Mutating a nanobody against an Oxalobacter thiol:disulfide interchange protein

The starting design is a nanobody that lays its CDR2 loop across the strands and a helix of an Oxalobacter thiol:disulfide interchange protein, while CDR3 and the framework meet the target's N-terminal stretch. All structures and binding outcomes here are computed predictions, and none comes from an assay.

Target: MEKIGLPKELAIKIVKGDGKRVIALFADPNCHYCQQFEKNLEDVNNVTVYVFPYNILSVDSMHLSHAIWCSPDPAKAWENWMLRKERPDAPSAECVFPNDKILELGAELKVRATPTIYFADGSRVEGAIPAQGMEEKFAAIQSA

Starting nanobody: EVQLVESGGGLVQAGGSLRLSCVASGITVSNSFLAWYRQPPGNERDWVATILLAIIAYADSVKGRFTVSRDNAKNTLYLQMNSLEPEDTATYYCWDDDNEIWGQGTLVTVSS

In silico complex, binder last:
């Protein structure tokens, strides 16, 4: 299975509540708007978020994403950093973070801003959409 | 219970086309993390394509020839295979990544 192609191997899965509403998120951990989006998500329940750590702002973003990825609980490490600036321990030498593959995916999708959020109706939103906007998107998708 | 049922396989000459279907139950295809794999005779399963929301990725060997799509009303994932080559001969499987469930597969044979 060396040819497992992603994106499962490129995303941190975060489940809130029953997780039935699904989004994908391209986010840089040092992006202020990405951090604001994480705060907005605190008011959104019953969602699964697939986070693609998209390190376009700095070398520190890559190191931080690597440490988060390689932590014992990447979902919690991501949230701890984005909400509380709690930096995880350095990753072990054996743990490889697929930074280049995530950058390639973002380039193919023409992701040029963070945060970029994908919804189940095939649309995407650039920017830190507030919780009310998230709920409006989900309601429109469910009624369709 | 999650079930995936593939169909549409068959015998086709090189250069031909087939469309495979994966009918899902127990999940909603529009917001599921799904993939196509294939297993050539006597070989391991190889990744073919993945779909999550509007994010679609393809193995290099099939880019430009294969297209993934879905019909949400029928809760069905499709693989449109064009310009088929003998090396595309394999059993094709639908995979639900979150539940780790395989379908039973559908055989595609491409004759030269």

Numbering is sequential along each chain, with no antibody scheme. The nanobody's L53 and I55 rest on largely nonpolar surfaces, and its D97, D98 and E100 pair with target lysines. Every mutation is in the nanobody, and each mutant is compared with the baseline, the best design so far.

The first mutant is N31G+L52Y+D97N. In CDR1, N31 touches target V22 and hydrogen-bonds to the K20 backbone, while L52 contacts target Y50 and D97 forms a salt bridge with target K8. The bottom line is much poorer predicted binding. No reliable pose emerges, and the lost polar contacts and added bulk could each contribute.

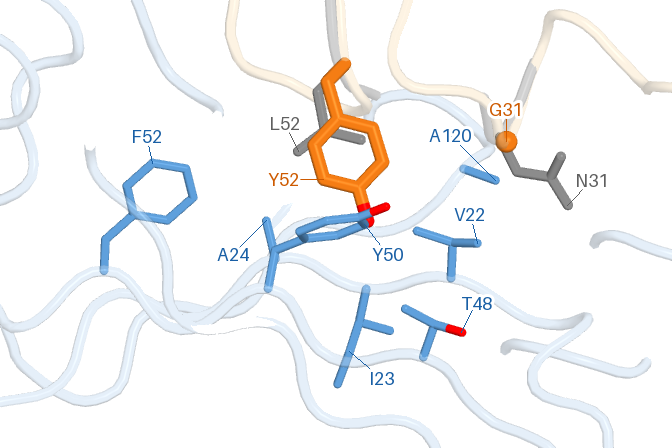
L52Y and N31G overlaid on the earlier pose near target V22, Y50 and F52, with old side chains gray, new ones orange and target residues blue. These views use one predicted model apiece and draw its polar contacts as dashes; the text counts only contacts that most of the models share.

N31D+L52I+D97M changes the same positions, facing target K20, Y50 and K8. This mutant is predicted to bind less strongly than the baseline. Its placement is uncertain, though methionine cannot keep the salt bridge.

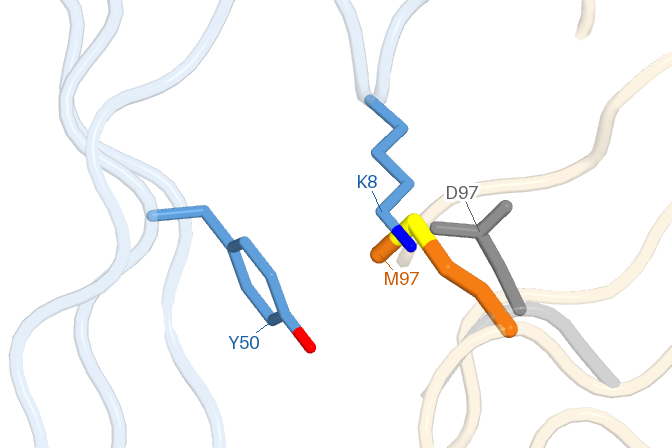
D97M overlaid on the earlier pose near target K8 and Y50.

L52N+I55T+D97Y alters the contacts with target Y50 and K8, along with I55, which nestles among target F52, L105, L109 and Y118. Predicted binding falls sharply, with no dependable pose. Two nonpolar CDR2 residues become polar, which probably suits that surface badly.

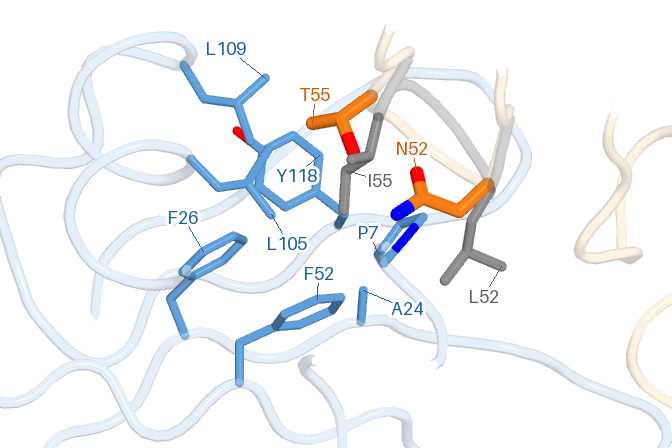
I55T and L52N overlaid on the earlier pose near target F52, L105, L109 and Y118.

In L53N+D97P+D98N, the old L53 occupies a pocket formed by target V22, I23, A24, Y118, F119 and A120. D97 pairs with target K8, and D98 with target K13 and the Y50 side chain. The modelled interaction loses much of its strength and has no settled pose. An amide in the pocket and the removal of two charges are both plausible causes.

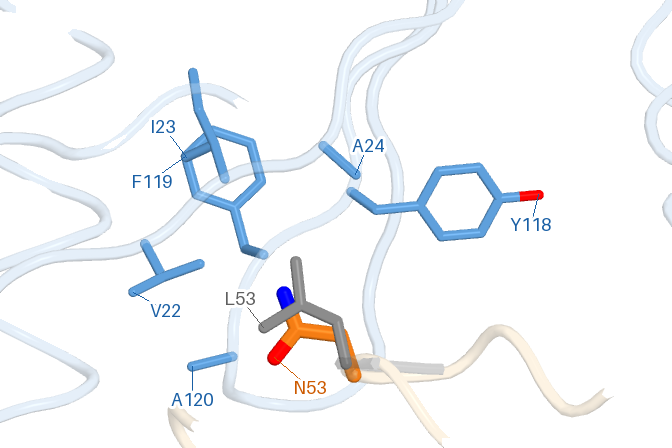
L53N overlaid on the earlier pose near target V22, A24 and Y118.

D97E lengthens the CDR3 acid paired with target K8 by one carbon. Relative to the baseline, it strengthens the predicted association. E97 still lies against K8 but shows no salt bridge, so the contacts do not explain the gain. D97E is carried forward.

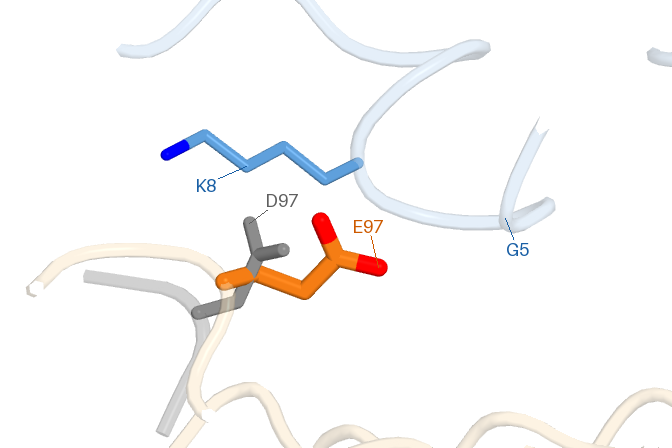
D97E beside target G5 and K8.

T50L replaces a CDR2 threonine resting on target P7. Predicted binding comes out essentially unaffected. The leucine reaches target L10 while the nanobody's L53 loses touch with target A24, perhaps an even trade. The baseline stays.

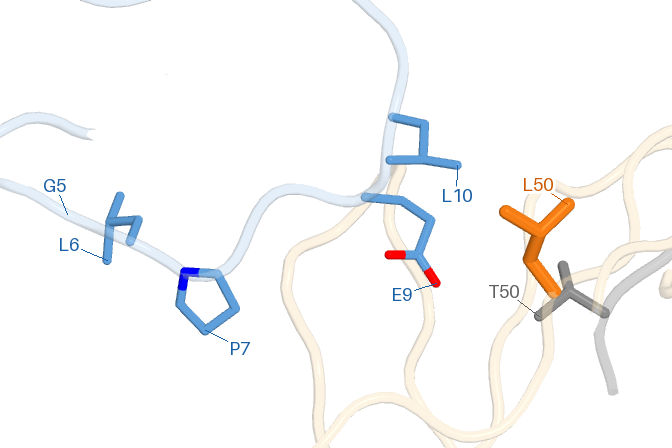
T50L beside target P7, E9 and L10.

F33Y+I55F+E97W enlarges F33, which touches target P7, K8 and Y50, as well as I55 by target L109 and E97 by target K8. The mutant is expected to bind far less strongly than the baseline. It cannot be placed reliably, possibly because the larger groups crowd the interface.

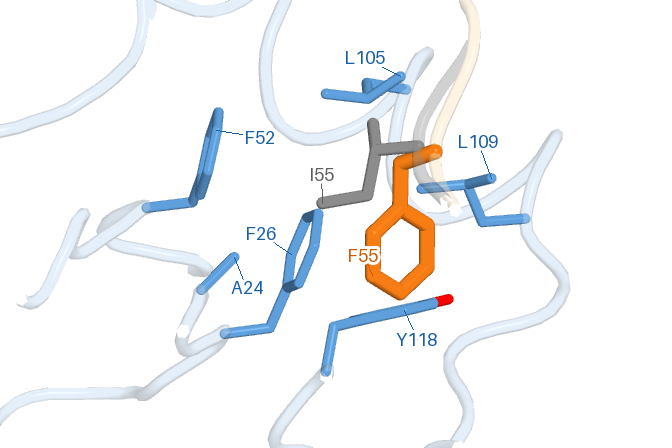
I55F overlaid on the earlier pose near target F26, F52, L109 and Y118.

L52F+L53Y+I55V changes the CDR2 residues on target Y50, in the V22 pocket and against L105 and L109. Computed binding is greatly reduced, and no convincing pose appears. The loop's shape may matter as much as its nonpolar character.

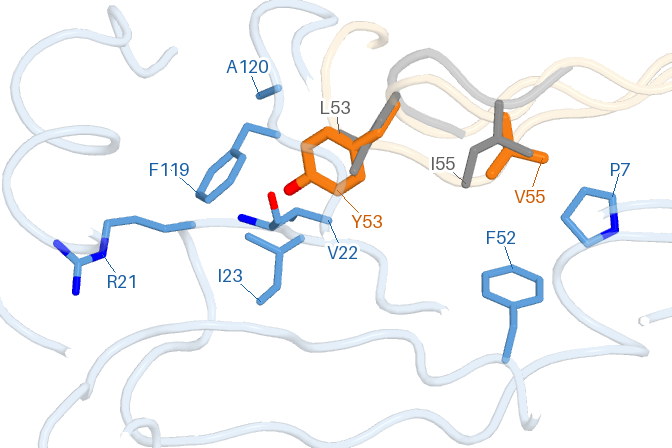
I55V and L53Y overlaid on the earlier pose near target V22, F52 and F119.

F33L+L52I+I55Y replaces two residues that share target Y50, and the isoleucine against target F52 and L109. The predicted interaction loses a great deal of strength. With no trustworthy pose, the causes cannot be separated, though tyrosine may be too large at position 55.

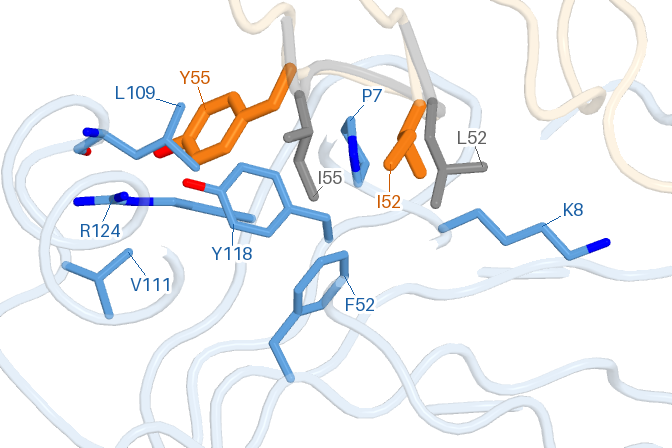
I55Y and L52I overlaid on the earlier pose near target F52, L109 and Y118.

In T28S+A54R+E97A, the old T28 has no steady contact, A54 lies against target Y118 and G122, and E97 touches target K8. Together the mutations greatly weaken the modelled association and leave the pose undefined. Arginine may not fit where alanine sits, but shortening E97 could also matter.

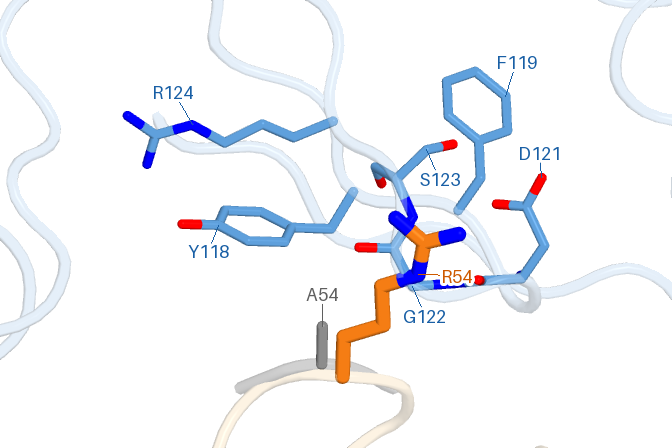
A54R overlaid on the earlier pose near target Y118, G122 and R124.

L53R changes only the leucine in the pocket between target V22 and Y118. The result is much poorer predicted binding, without a credible pose. Burying a charge among nonpolar groups costs its hydration, which is the likely problem.

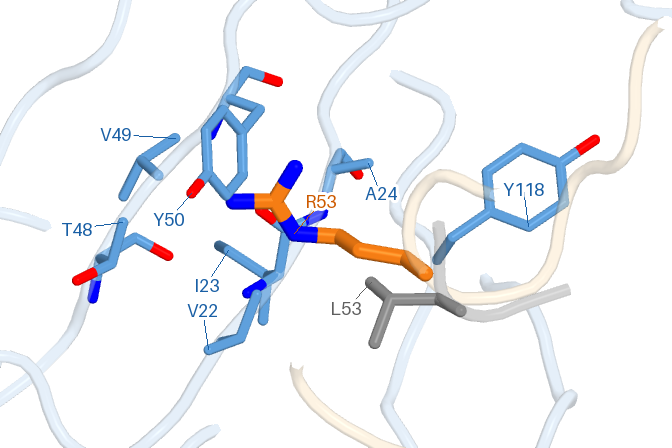
L53R overlaid on the earlier pose near target V22, A24, Y50 and Y118.

T50L+L53F+D98M changes the threonine on target P7, the pocket leucine, and the aspartate bonded to target K13 and Y50. This mutant is predicted to bind far more strongly than the baseline, and the pose shifts. F53 touches the same pocket residues, L50 meets target E9 and L10, and M98 makes a backbone hydrogen bond with target K13.

Elsewhere, the nanobody's F33 leaves target P7 and gains E9 and F52, and its Y37 hydrogen-bonds to E9. Its A54 and E97 lose target G122 and K8, respectively. Phenylalanine may fill the pocket better, but its share is not isolated, and we know only that T50L did little alone. All three mutations join D97E in the baseline.

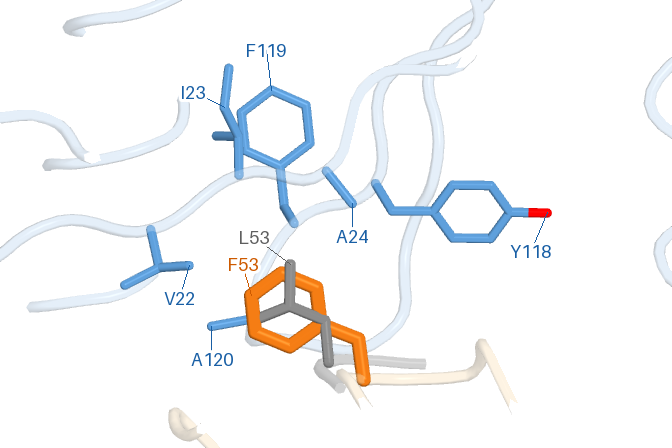
L53F among target V22, I23, A24, Y118, F119 and A120.

F53Y adds a hydroxyl to the ring lying against target V22, A24 and Y118. Predicted binding drops steeply, and no firm pose remains. The hydroxyl probably lacks room or a hydrogen-bond partner, consistent with the earlier losses for mutants carrying asparagine, arginine or tyrosine here.

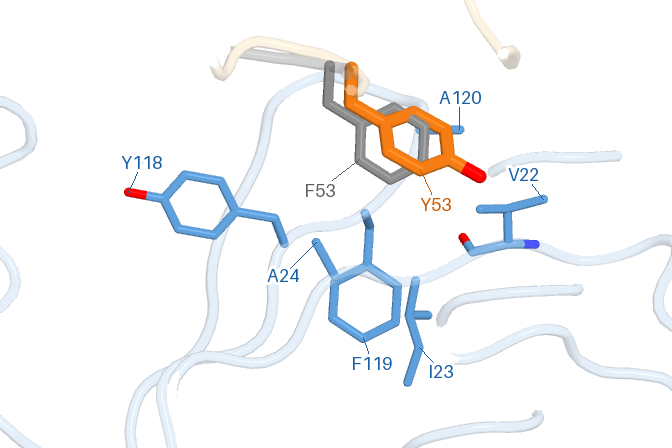
F53Y overlaid on the earlier pose near target V22, A24 and Y118.

L50I moves the branch point of the side chain on target E9 and L10. The modelled interaction keeps about the strength of the baseline. Isoleucine holds both contacts, and the nanobody's Y37 and W95 pick up target P7. Either aliphatic shape seems to fit, and L50 stays.

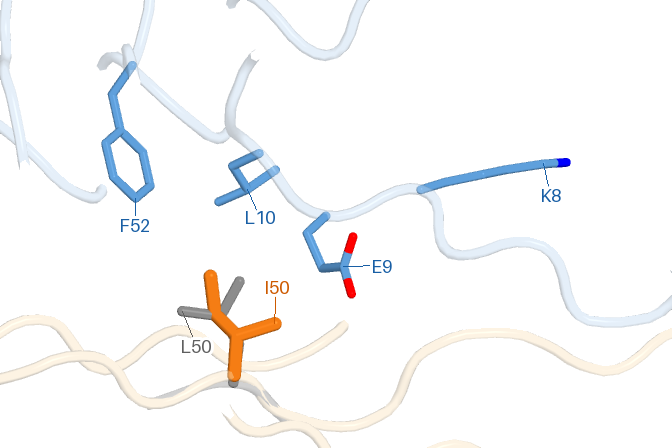
L50I beside target E9, L10 and F52.

L50F+A57W+Y58W enlarges L50 on target E9 and L10, A57 on target L105, and Y58, which makes a backbone hydrogen bond with target K101. The predicted association weakens greatly. F50 now meets target P7, W57 meets target L10 and K101, and W58 has no steady partner. The nanobody's F33 and Y37 both lose target E9, and F33 also loses target F52, suggesting that the bulk displaces neighboring contacts.

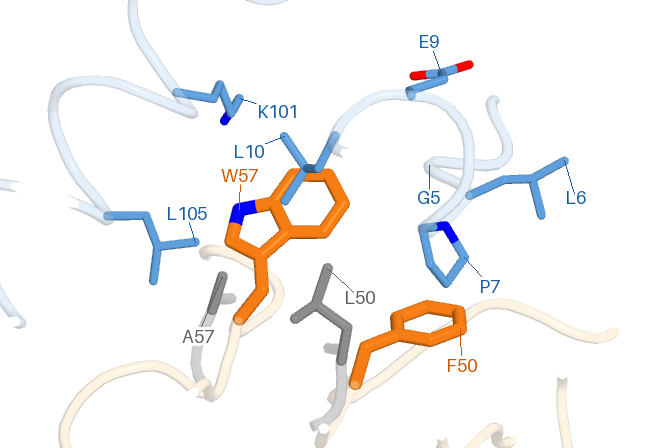
A57W and L50F near target P7, L10, K101 and L105.

In N31D+E97Y+M98D, the old N31 only grazes target K20, V22 and A120. E97 touches target Y50 and the like-charged E9, and M98 has its backbone bond with target K13. The bottom line is far poorer predicted binding, in a different pose. D31 makes a backbone hydrogen bond and D98 a salt bridge with target R112, while Y97 lies on target A107 and E108. These new contacts apparently cannot make up for the former arrangement.

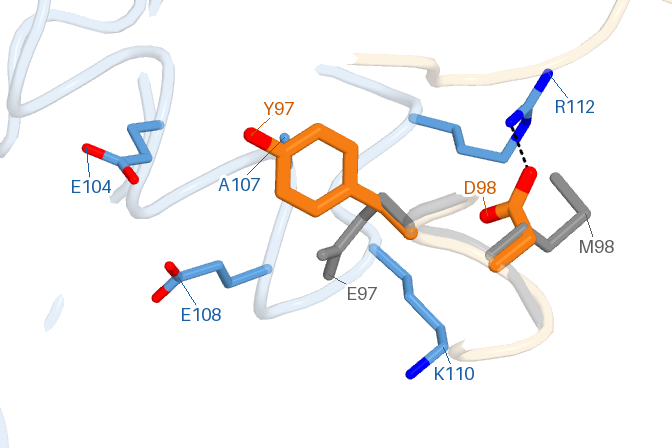
E97Y and M98D near target A107, E108 and R112, with the old binder overlaid on the new pose.

A57N replaces the methyl group against target L105 with a larger, polar side chain. The mutant is expected to bind much less strongly than the baseline. N57 merely brushes target L10, the nanobody's F33 and Y37 lose target E9, and its W47 loses target K101. As with the tryptophan mutant, the site seems short of room.

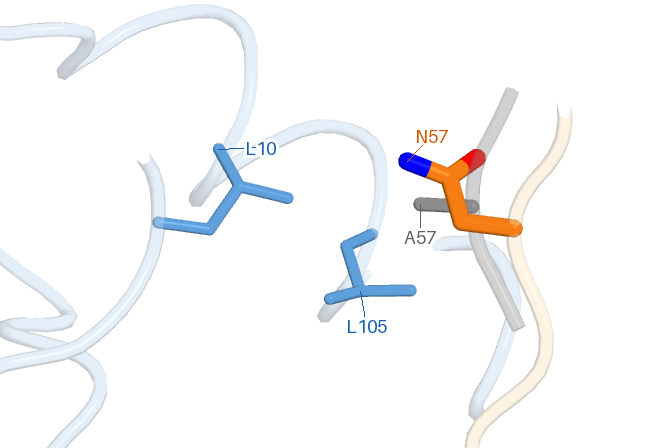
A57N near target L10 and L105.

I55A trims the side chain lodged among target F26, F52, L105, L109 and Y118. Computed binding is greatly reduced, with no reliable pose. Alanine probably leaves this hollow unfilled. Mutants with threonine, valine, phenylalanine or tyrosine here also fare badly, although each carries other mutations.

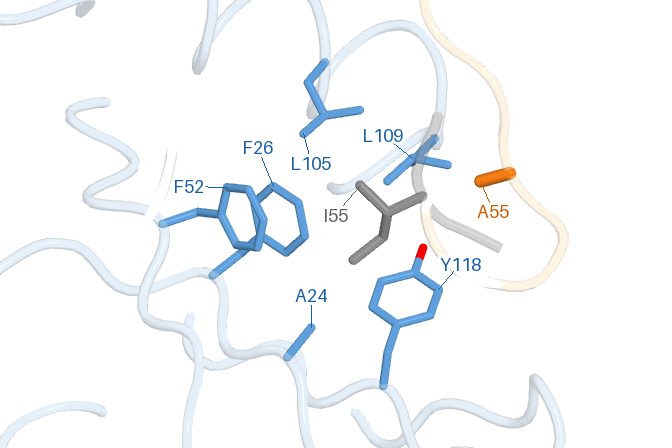
I55A overlaid on the earlier pose near target F26, F52, L105, L109 and Y118.

The best design overall is T50L+L53F+D97E+D98M, which has a confidently modelled interface and is predicted to bind far better than the start.

Final nanobody: EVQLVESGGGLVQAGGSLRLSCVASGITVSNSFLAWYRQPPGNERDWVALILFAIIAYADSVKGRFTVSRDNAKNTLYLQMNSLEPEDTATYYCWDEMNEIWGQGTLVTVSS

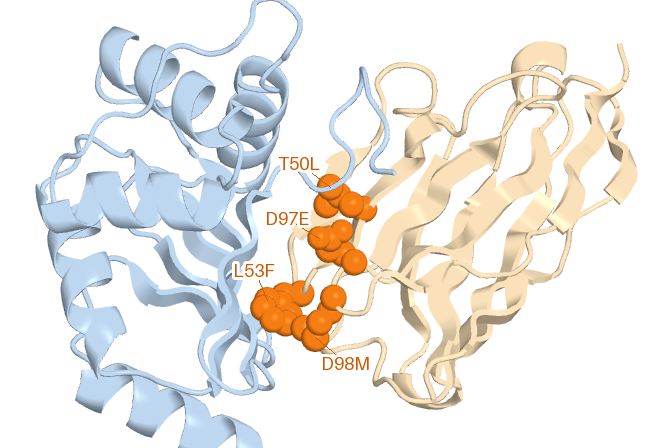
The final complex, with the target pale blue, the nanobody pale orange and side chains that differ from the start as orange spheres.

For this target, the predictions favor a closely fitted, nonpolar CDR2. Nanobody position 53 needs a hydrophobic group in the pocket by target V22 and Y118, with phenylalanine in the best design. Position 55 favors isoleucine against target F52, L105 and L109, position 57 a small alanine, and position 50 leucine or isoleucine.

Around this core, the nanobody's F33, Y37 and W95 engage target E9, and its D46, D60 and K63 form salt bridges with target K3, K101 and the E104/E108 pair, respectively. CDR3 fares best with glutamate at 97 and methionine at 98, though the latter is never tested alone. The predictions argue against a charge or hydroxyl at 53, cutting back 55, and enlarging 57.